Binding a mixed greasy and charged strand face on LSm8 with a nanobody

The target is the U6 snRNA-associated Sm-like protein LSm8 from Blastocystis hominis, possibly a single domain of it. Everything here about structure and binding is a computed prediction, and nothing was measured in the lab.

Target sequence: MAEELGKMMNKKVVILTNDGRTFTGMLRGVDQVTNLILEDVEERIFSQTEPMRVEKYDVYLFRGDDTSLIGLYSEEKDGQVNWSEVRADPVGPITHYSCLFKQSILHY

Starting nanobody, numbered sequentially along the chain: QVQLVESGGGLVQVGGSLRLSCVVSGSDISFSVMGWYRQAPGKRREMVADINDQGITDYAGSVKGRFTISRDNAKKTSYLQMNNVKPEDTGVYYCRLLLDRAYWGQGTQVTVSS

A model of the two together, with the target as the first chain:
Amino acid sequence: MAEELGKMMNKKVVILTNDGRTFTGMLRGVDQVTNLILEDVEERIFSQTEPMRVEKYDVYLFRGDDTSLIGLYSEEKDGQVNWSEVRADPVGPITHYSCLFKQSILHY
Amino acid sequence: QVQLVESGGGLVQVGGSLRLSCVVSGSDISFSVMGWYRQAPGKRREMVADINDQGITDYAGSVKGRFTISRDNAKKTSYLQMNNVKPEDTGVYYCRLLLDRAYWGQGTQVTVSS
Repeated sequence: MAEELGKMMNKKVVILTNDGRTFTGMLRGVDQVTNLILEDVEERIFSQTEPMRVEKYDVYLFRGDDTSLIGLYSEEKDGQVNWSEVRADPVGPITHYSCLFKQSILHY
Repeated sequence: QVQLVESGGGLVQVGGSLRLSCVVSGSDISFSVMGWYRQAPGKRREMVADINDQGITDYAGSVKGRFTISRDNAKKTSYLQMNNVKPEDTGVYYCRLLLDRAYWGQGTQVTVSS
């Protein structure tokens, strides 16, 4: 297991998938090909016409080959964004994902 | 079907030791988090310990230094070694397997007597 991922174990993380979906949750498991098990997961779903909404999952399994970025969640940075005003594509890269991360971001 | 079977519960004196076992059937556990939770009468179920496939552990503060979780993937088994038990350790202990969702055992009673 990568040393950087080990430091995130049992902490809240942000996941950006290759198709641009954004998730937060508690990192519980990591295997040798970087599949991820997260608990207490929230997906942030963006809309060009409506405010961001949150979809919740008790457990979520992320494939290693589907993950673009993982980093520690920052409540402070998250709280600095007025999410009710954000409009973005529901799937694909968004310019605001960096507002959820501390500086420790792993790229896959 | 995934099944989790706990064993090893029972009566133990304060300061004593007890070892719980949880055997998993019906699934590959190689990429999983195994854990132990407990529920005392009148209280919510709480995490005691977790161990992932890489052997990284996490413990509730109340059991740190006294309890040890381990796993044996060849036997599809997790263990909770409970040392220096206290009255507040009394409760039903549940095995948990975290994979594509959480799977739970039926629980095993641990009673700490003076």

The chemical problem is variety in a small area. The target's strands offer greasy side chains (Leu36, Ile37, Val59, Leu61), but charged ones sit among them: Arg28, Asp31 and Glu39, with Asp58 in a neighboring loop. Met9 and Asn10 lie at one edge, and the strand backbone around Gly29 and Val30 is also within reach. A binder has to cover the grease without leaving the charges badly matched.

In the starting model, the binder's CDR1 placed Phe31 over Gly29, Val30, Asp31, Asn35, Leu36, Ile37 and Leu61, with Val33 against Arg28. CDR2 reached the edge, with Asn52 and Ile56 on Met9 and Asp58 on Asn10. In CDR3, Arg96 formed a salt bridge with target Glu39, while Leu98 sat against Arg28, Ile37 and Val59. Below, "the parent" is the best design so far, and each variant is compared with it.

1. The first variant carried one CDR1 substitution, valine 33 to tryptophan. Predicted binding was much weaker, so the parent stayed the starting design. Val33 had been a small greasy contact on the target's Arg28. With tryptophan there, the model no longer settled on a trustworthy placement, so no new contacts can be described. The likeliest reason is size: tryptophan is far bulkier than valine.

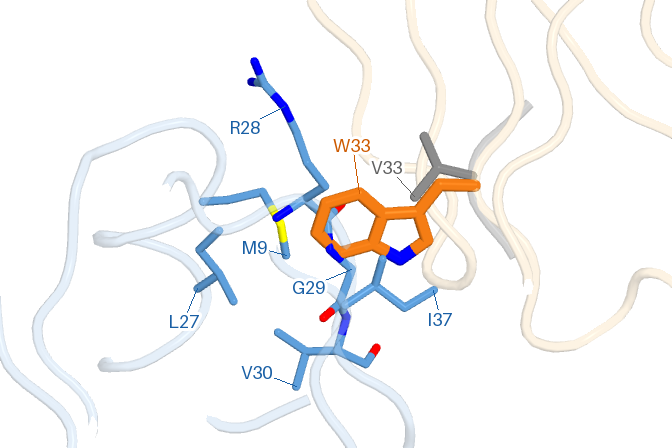
Valine 33 to tryptophan, laid onto the parent's pose near target Arg28, Gly29 and Ile37, with the old side chain in gray, the new one in orange and the target's residues in blue. In every panel, a dashed line is a polar contact in that particular model; the text follows the consensus of the predictions, so the two can differ.

2. Next came valine 33 to tryptophan together with aspartate 53 to glycine in CDR2. The calculation strongly disfavored the pair, and the parent was kept. Asp53 had only slight contact with the target's Val30, Asp31 and Gln32, and glycine has no side chain to replace it. Again the placement was unreliable. The same tryptophan had already done badly alone, so this variant says little about glycine.

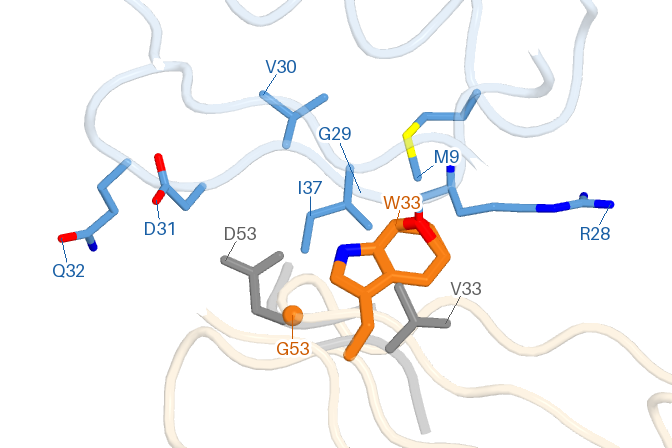
Valine 33 to tryptophan and aspartate 53 to glycine, near target Arg28, Val30 and Asp31.

3. This variant paired aspartate 58 to threonine in CDR2 with leucine 98 to phenylalanine in CDR3. Predicted affinity fell sharply, and the parent did not change. Asp58 had touched the target's Asn10, while Leu98 had covered Arg28, Ile37 and Val59. Neither replacement could be placed with confidence. Phenylalanine may be too large for leucine's spot, but the two substitutions were never separated, so the blame can't be assigned.

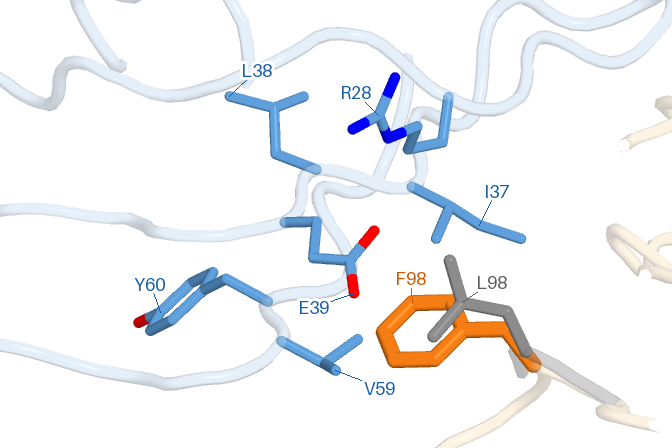
Leucine 98 to phenylalanine, laid onto the parent's pose near target Arg28, Ile37 and Val59.

4. Phenylalanine 31 to methionine, in CDR1, was tested alone. The result was much weaker predicted binding, and the parent stood. Phe31 had the broadest contact of any binder residue, reaching from target Gly29 to Leu61. Methionine is also greasy, but it lacks the flat aromatic ring, and the model lost its confident pose. Greasiness alone was apparently not enough here.

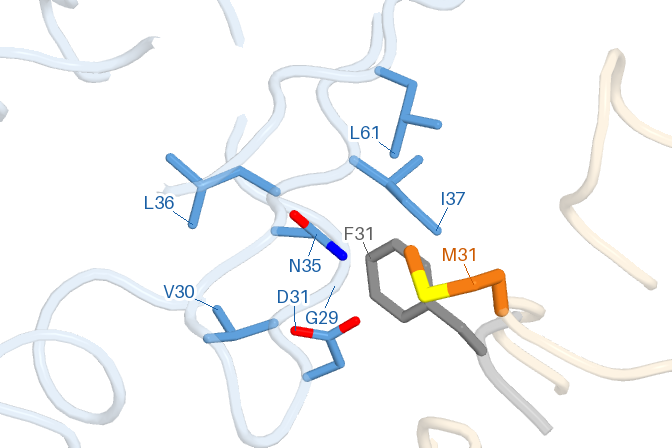
Phenylalanine 31 to methionine, near target Val30, Leu36, Ile37 and Leu61.

5. Two neighbors in CDR1 changed together: phenylalanine 31 to leucine and serine 32 to tyrosine. The calculation disfavored this variant by a wide margin, so the parent carried on. Leucine, like methionine, is greasy but not aromatic. Ser32 had only grazed the target's Ile37, and tyrosine is much larger. With no dependable pose and two changes at once, the share of each is unknown.

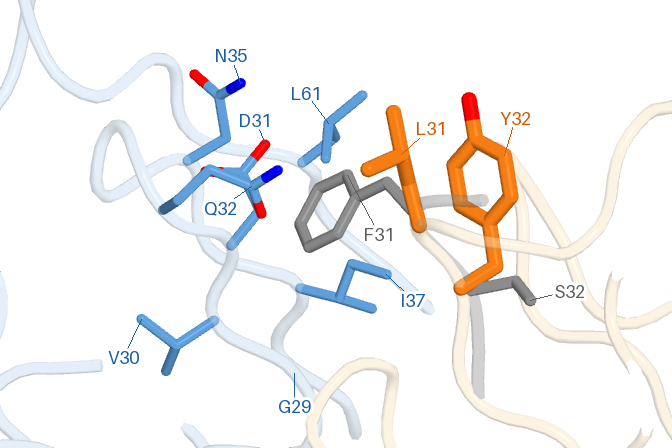
Phenylalanine 31 to leucine and serine 32 to tyrosine, laid onto the parent's pose near target Asp31, Ile37 and Leu61.

6. Here phenylalanine 31 became tryptophan and, in CDR3, arginine 101 became asparagine. Predicted affinity dropped heavily, and the parent was retained. Tryptophan keeps an aromatic surface but is larger than phenylalanine, so size may matter at position 31 as well as aromaticity. Arg101 had made only minor contact with the target's Val59, and asparagine removes its positive charge. Neither new side chain was placed reliably, and their effects can't be separated.

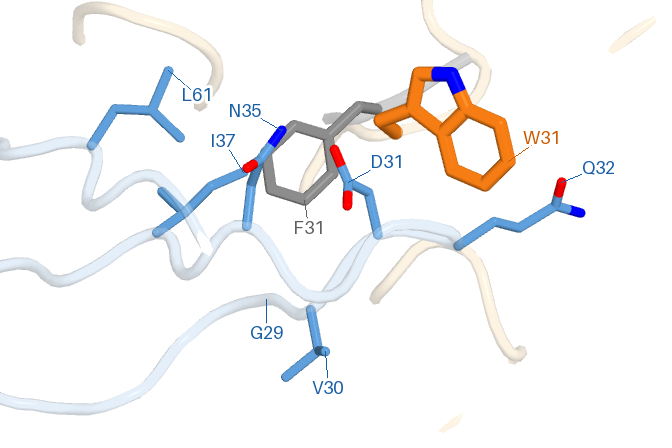
Phenylalanine 31 to tryptophan, near target Val30, Ile37 and Leu61.

7. Two CDR3 substitutions followed, leucine 99 to isoleucine and alanine 102 to lysine. Predicted binding was stronger, and this variant became the new parent. Isoleucine 99 kept the same light contact with target Ile37 and Val59 that leucine had. Position 102 changed far more: alanine had only brushed Val59, whereas lysine lay against Glu39, Asp58 and Val59 and formed salt bridges with both acids. Opposite charges probably helped, though this variant alone can't rule out a contribution from isoleucine.

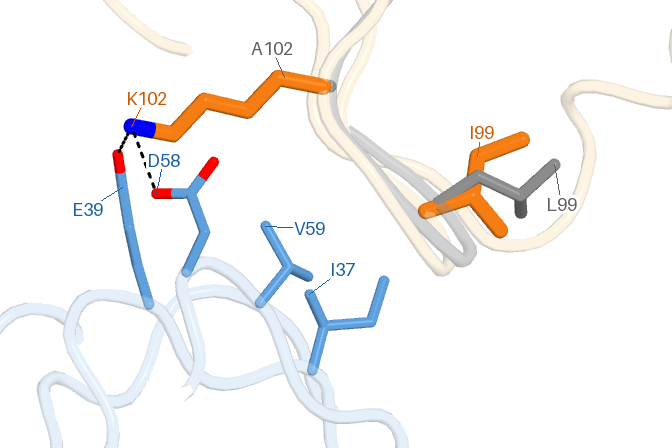
Alanine 102 to lysine and leucine 99 to isoleucine, near target Glu39, Asp58 and Val59.

8. On the new parent, aspartate 53 in CDR2 was changed to tyrosine. The calculation came down hard against it, and the parent was unchanged. Tyrosine did gain contact, resting against the target's Asp31, but the binder's Gln54 lost its hydrogen bond to the backbone of Val30. Tyrosine's bulk may have been poorly accommodated. More contact from one side chain did not mean better predicted binding overall.

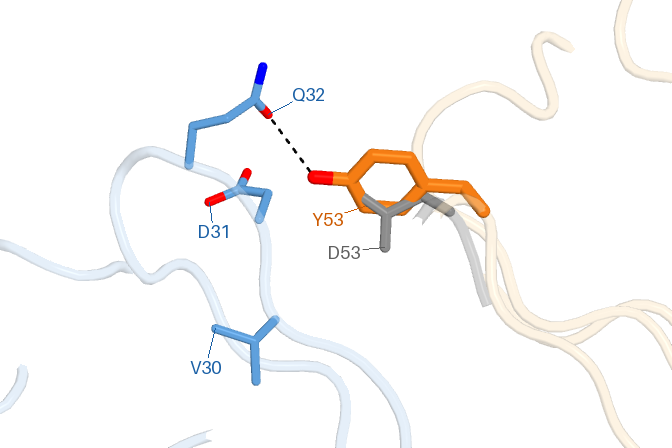
Aspartate 53 to tyrosine, near target Val30, Asp31 and Gln32.

9. The same position was then changed from aspartate 53 to asparagine. This was favored by the calculation, and the variant became the parent. Asn53 formed a hydrogen bond to the backbone of target Val30, and the binder's Asn52 gained one to the backbone of Arg28. Gln54 lost its bond to Val30, as it had with tyrosine. Asparagine is close to aspartate in size but uncharged, so relief from the target's nearby Asp31 is a plausible part of the gain.

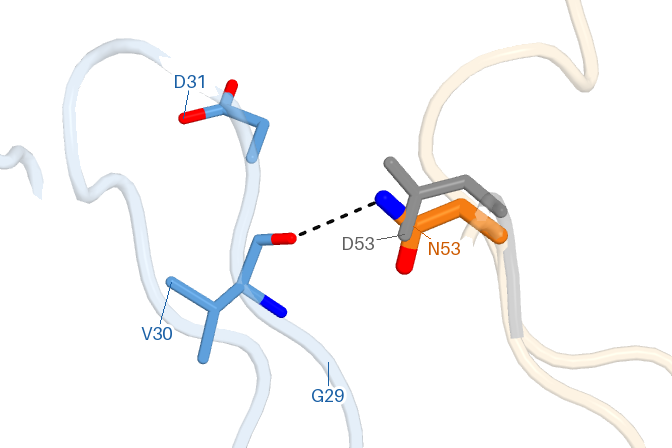
Aspartate 53 to asparagine, near target Gly29, Val30 and Asp31.

10. Position 31 returned with phenylalanine 31 to lysine. Predicted binding was far weaker, and the parent held. Lysine kept only marginal contact with the target's Asp31 and Ile37, in place of phenylalanine's wide coverage. The binder's Arg96 also ended up near target Arg28, a like-charge pairing. Asn52 and Asn53 lost their backbone hydrogen bonds, and Asp100 lost its contact with Leu61. A charged chain is a poor substitute for an aromatic ring on a largely greasy surface, even with an acid nearby.

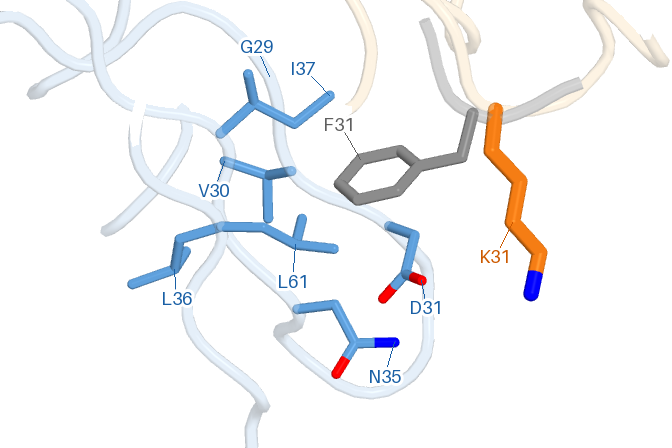
Phenylalanine 31 to lysine, near target Asp31, Leu36, Ile37 and Leu61.

11. CDR2 took two substitutions, glutamine 54 to asparagine and isoleucine 56 to asparagine. Predicted affinity fell, though less drastically than in many earlier failures, and the parent remained. Asn56 still sat against the target's Met9, but a polar side chain is probably a weaker partner for that greasy residue than isoleucine. The shorter Asn54 lost its slight touch on Met9 and kept only one on Val30. Asp100 also came away from Leu61. Which substitution cost more is unresolved.

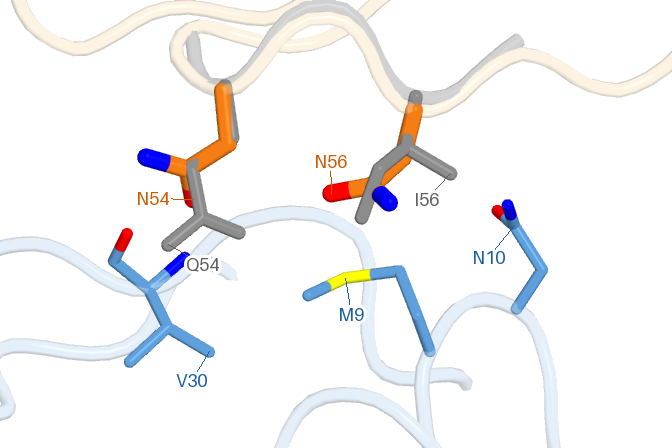
Isoleucine 56 to asparagine and glutamine 54 to asparagine, near target Met9, Asn10 and Val30.

12. Asparagine 53 went back to aspartate while lysine 102 went back to alanine. The calculation rated this much worse, and the parent was kept. Asp53 lost the hydrogen bond to target Val30, although Gln54 regained one there. Ala102 gave up both salt bridges, to Glu39 and Asp58, and was left with a faint touch on Val59. Losing those charge pairs is a likely part of the drop, but the variant does not divide it between the two positions.

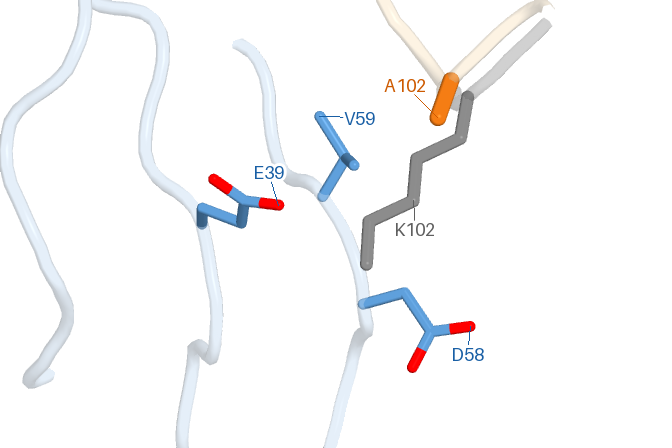
Lysine 102 to alanine, near target Glu39, Asp58 and Val59.

13. In CDR3, arginine 96 was replaced by asparagine. Predicted binding weakened greatly, leaving the parent in place. Arg96 had held a salt bridge with the target's Glu39. Asparagine is polar but uncharged, so it can't form that pair, which is the probable reason for the loss. The model also gave no reliable placement, so whatever contacts replaced it are unknown.

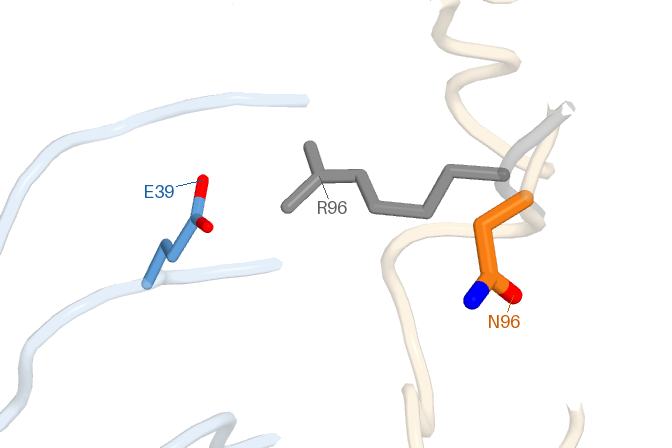
Arginine 96 to asparagine, laid onto the parent's pose near target Glu39.

14. Lysine 102 to serine was tried by itself. It was disfavored by the calculation, clearly but not extremely, and the parent stayed. Serine only skimmed the target's Val59, and the salt bridges to Glu39 and Asp58 were gone. Gln54 regained a hydrogen bond to the backbone of Val30, which evidently did not make up for it. Because this was a single substitution, it supports lysine's charge as a real contributor to the parent's predicted strength.

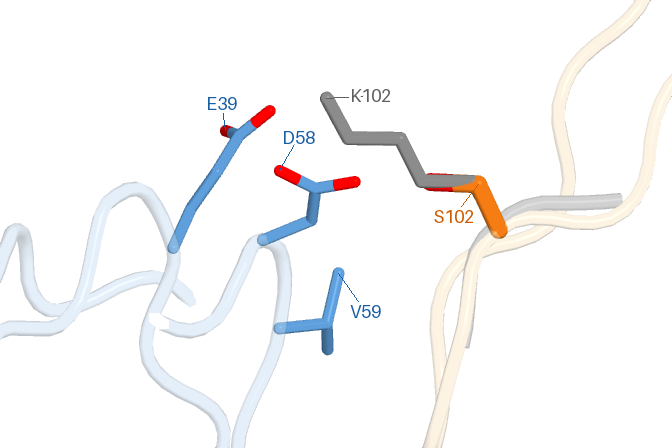
Lysine 102 to serine, near target Glu39, Asp58 and Val59.

15. This variant joined asparagine 53 to serine with leucine 98 to isoleucine. Predicted binding was weaker, and the parent was not replaced. Ser53, a smaller polar residue, lost the hydrogen bond to target Val30 and kept only a light touch. Ile98 stayed on Val59 but left Arg28 and Ile37. Val33 gained contact with Ile37, while Asp100 lost Leu61. Either substitution could account for the decline.

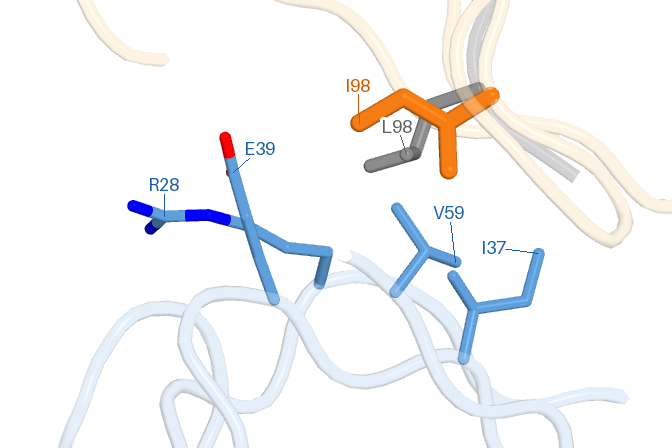
Leucine 98 to isoleucine, near target Arg28, Ile37 and Val59.

16. Leucine 98 to valine was examined alone. Predicted affinity was essentially unchanged, so the parent was kept. Valine held on to the target's Val59 and gained contact with Glu39, but it gave up Arg28 and Ile37, and Lys102 no longer lay against Glu39. A slightly smaller greasy side chain was apparently tolerated, with gains and losses roughly cancelling.

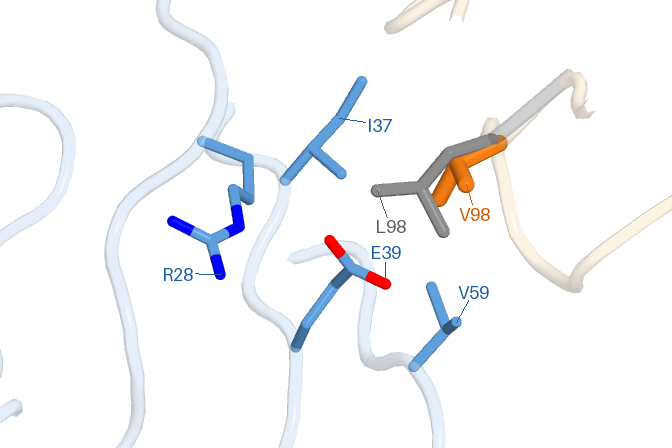
Leucine 98 to valine, near target Arg28, Ile37, Glu39 and Val59.

17. Two conservative swaps were combined: isoleucine 56 to leucine in CDR2 and isoleucine 99 to valine in CDR3. The variant was predicted to bind less well, and the parent stood. Leu56 still rested on target Met9, and Val99 kept the same light contacts with Ile37, Val59 and Leu61. Gln54 even gained a hydrogen bond to the backbone of Val30. However, Phe31 and Asp100 both lost contact with Leu61. Those losses may matter, but the contacts don't show which swap caused them.

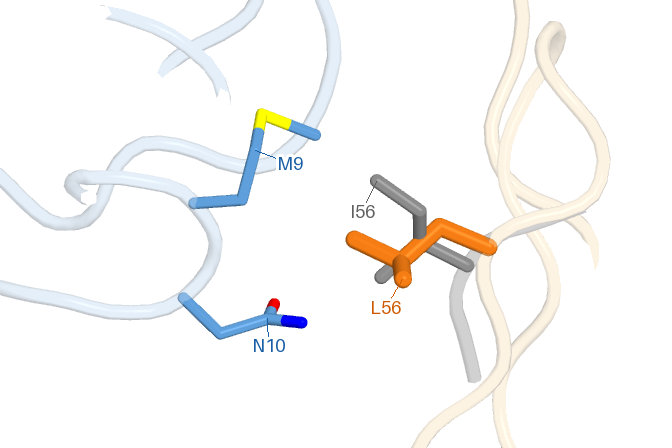
Isoleucine 56 to leucine, near target Met9 and Asn10.

The best design overall was therefore the start with leucine 99 to isoleucine, alanine 102 to lysine and aspartate 53 to asparagine. Its predicted binding was far stronger than the starting design's, with a confidently modelled interface.

Final sequence: QVQLVESGGGLVQVGGSLRLSCVVSGSDISFSVMGWYRQAPGKRREMVADINNQGITDYAGSVKGRFTISRDNAKKTSYLQMNNVKPEDTGVYYCRLLIDRKYWGQGTQVTVSS

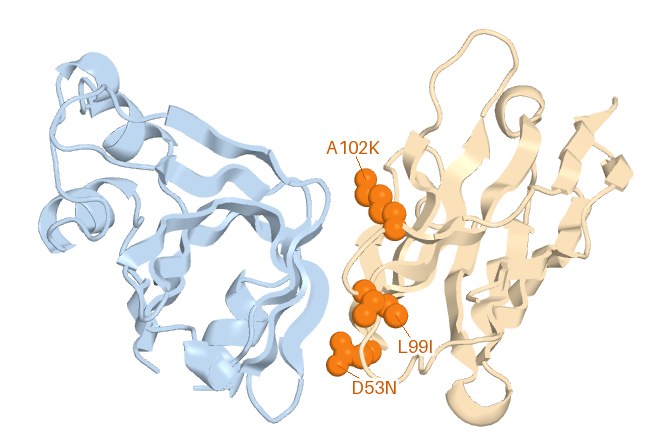
The whole final complex, with the target in pale blue, the binder in pale orange and the side chains that differ from the start as orange spheres.

What does this target want from a binder? The predictions favor phenylalanine at position 31, spread over Val30, Leu36, Ile37 and Leu61. Methionine and lysine each failed there alone, and leucine and tryptophan failed in company. They also favor positive charge facing the target's acids: Arg96 toward Glu39, and Lys102 toward Glu39 and Asp58. Neutral replacements at either position were predicted to be worse.

At position 53, a compact, uncharged side chain that can hydrogen-bond to the backbone of Val30 looks best. Asparagine beat aspartate, and tyrosine did badly. Serine also lost ground, though alongside another change. Position 98 wants a modest greasy side chain: leucine and valine were about equal, while isoleucine and phenylalanine were seen only in losing pairs. Isoleucine 56 on Met9 seems worth keeping, although both of its replacements were tested with a second change.

The things to avoid are tryptophan at position 33, lost positive charge near Glu39 and Asp58, and anything but phenylalanine at position 31. The roles of positions 32, 54, 58, 99 and 101 remain open, because none was changed alone.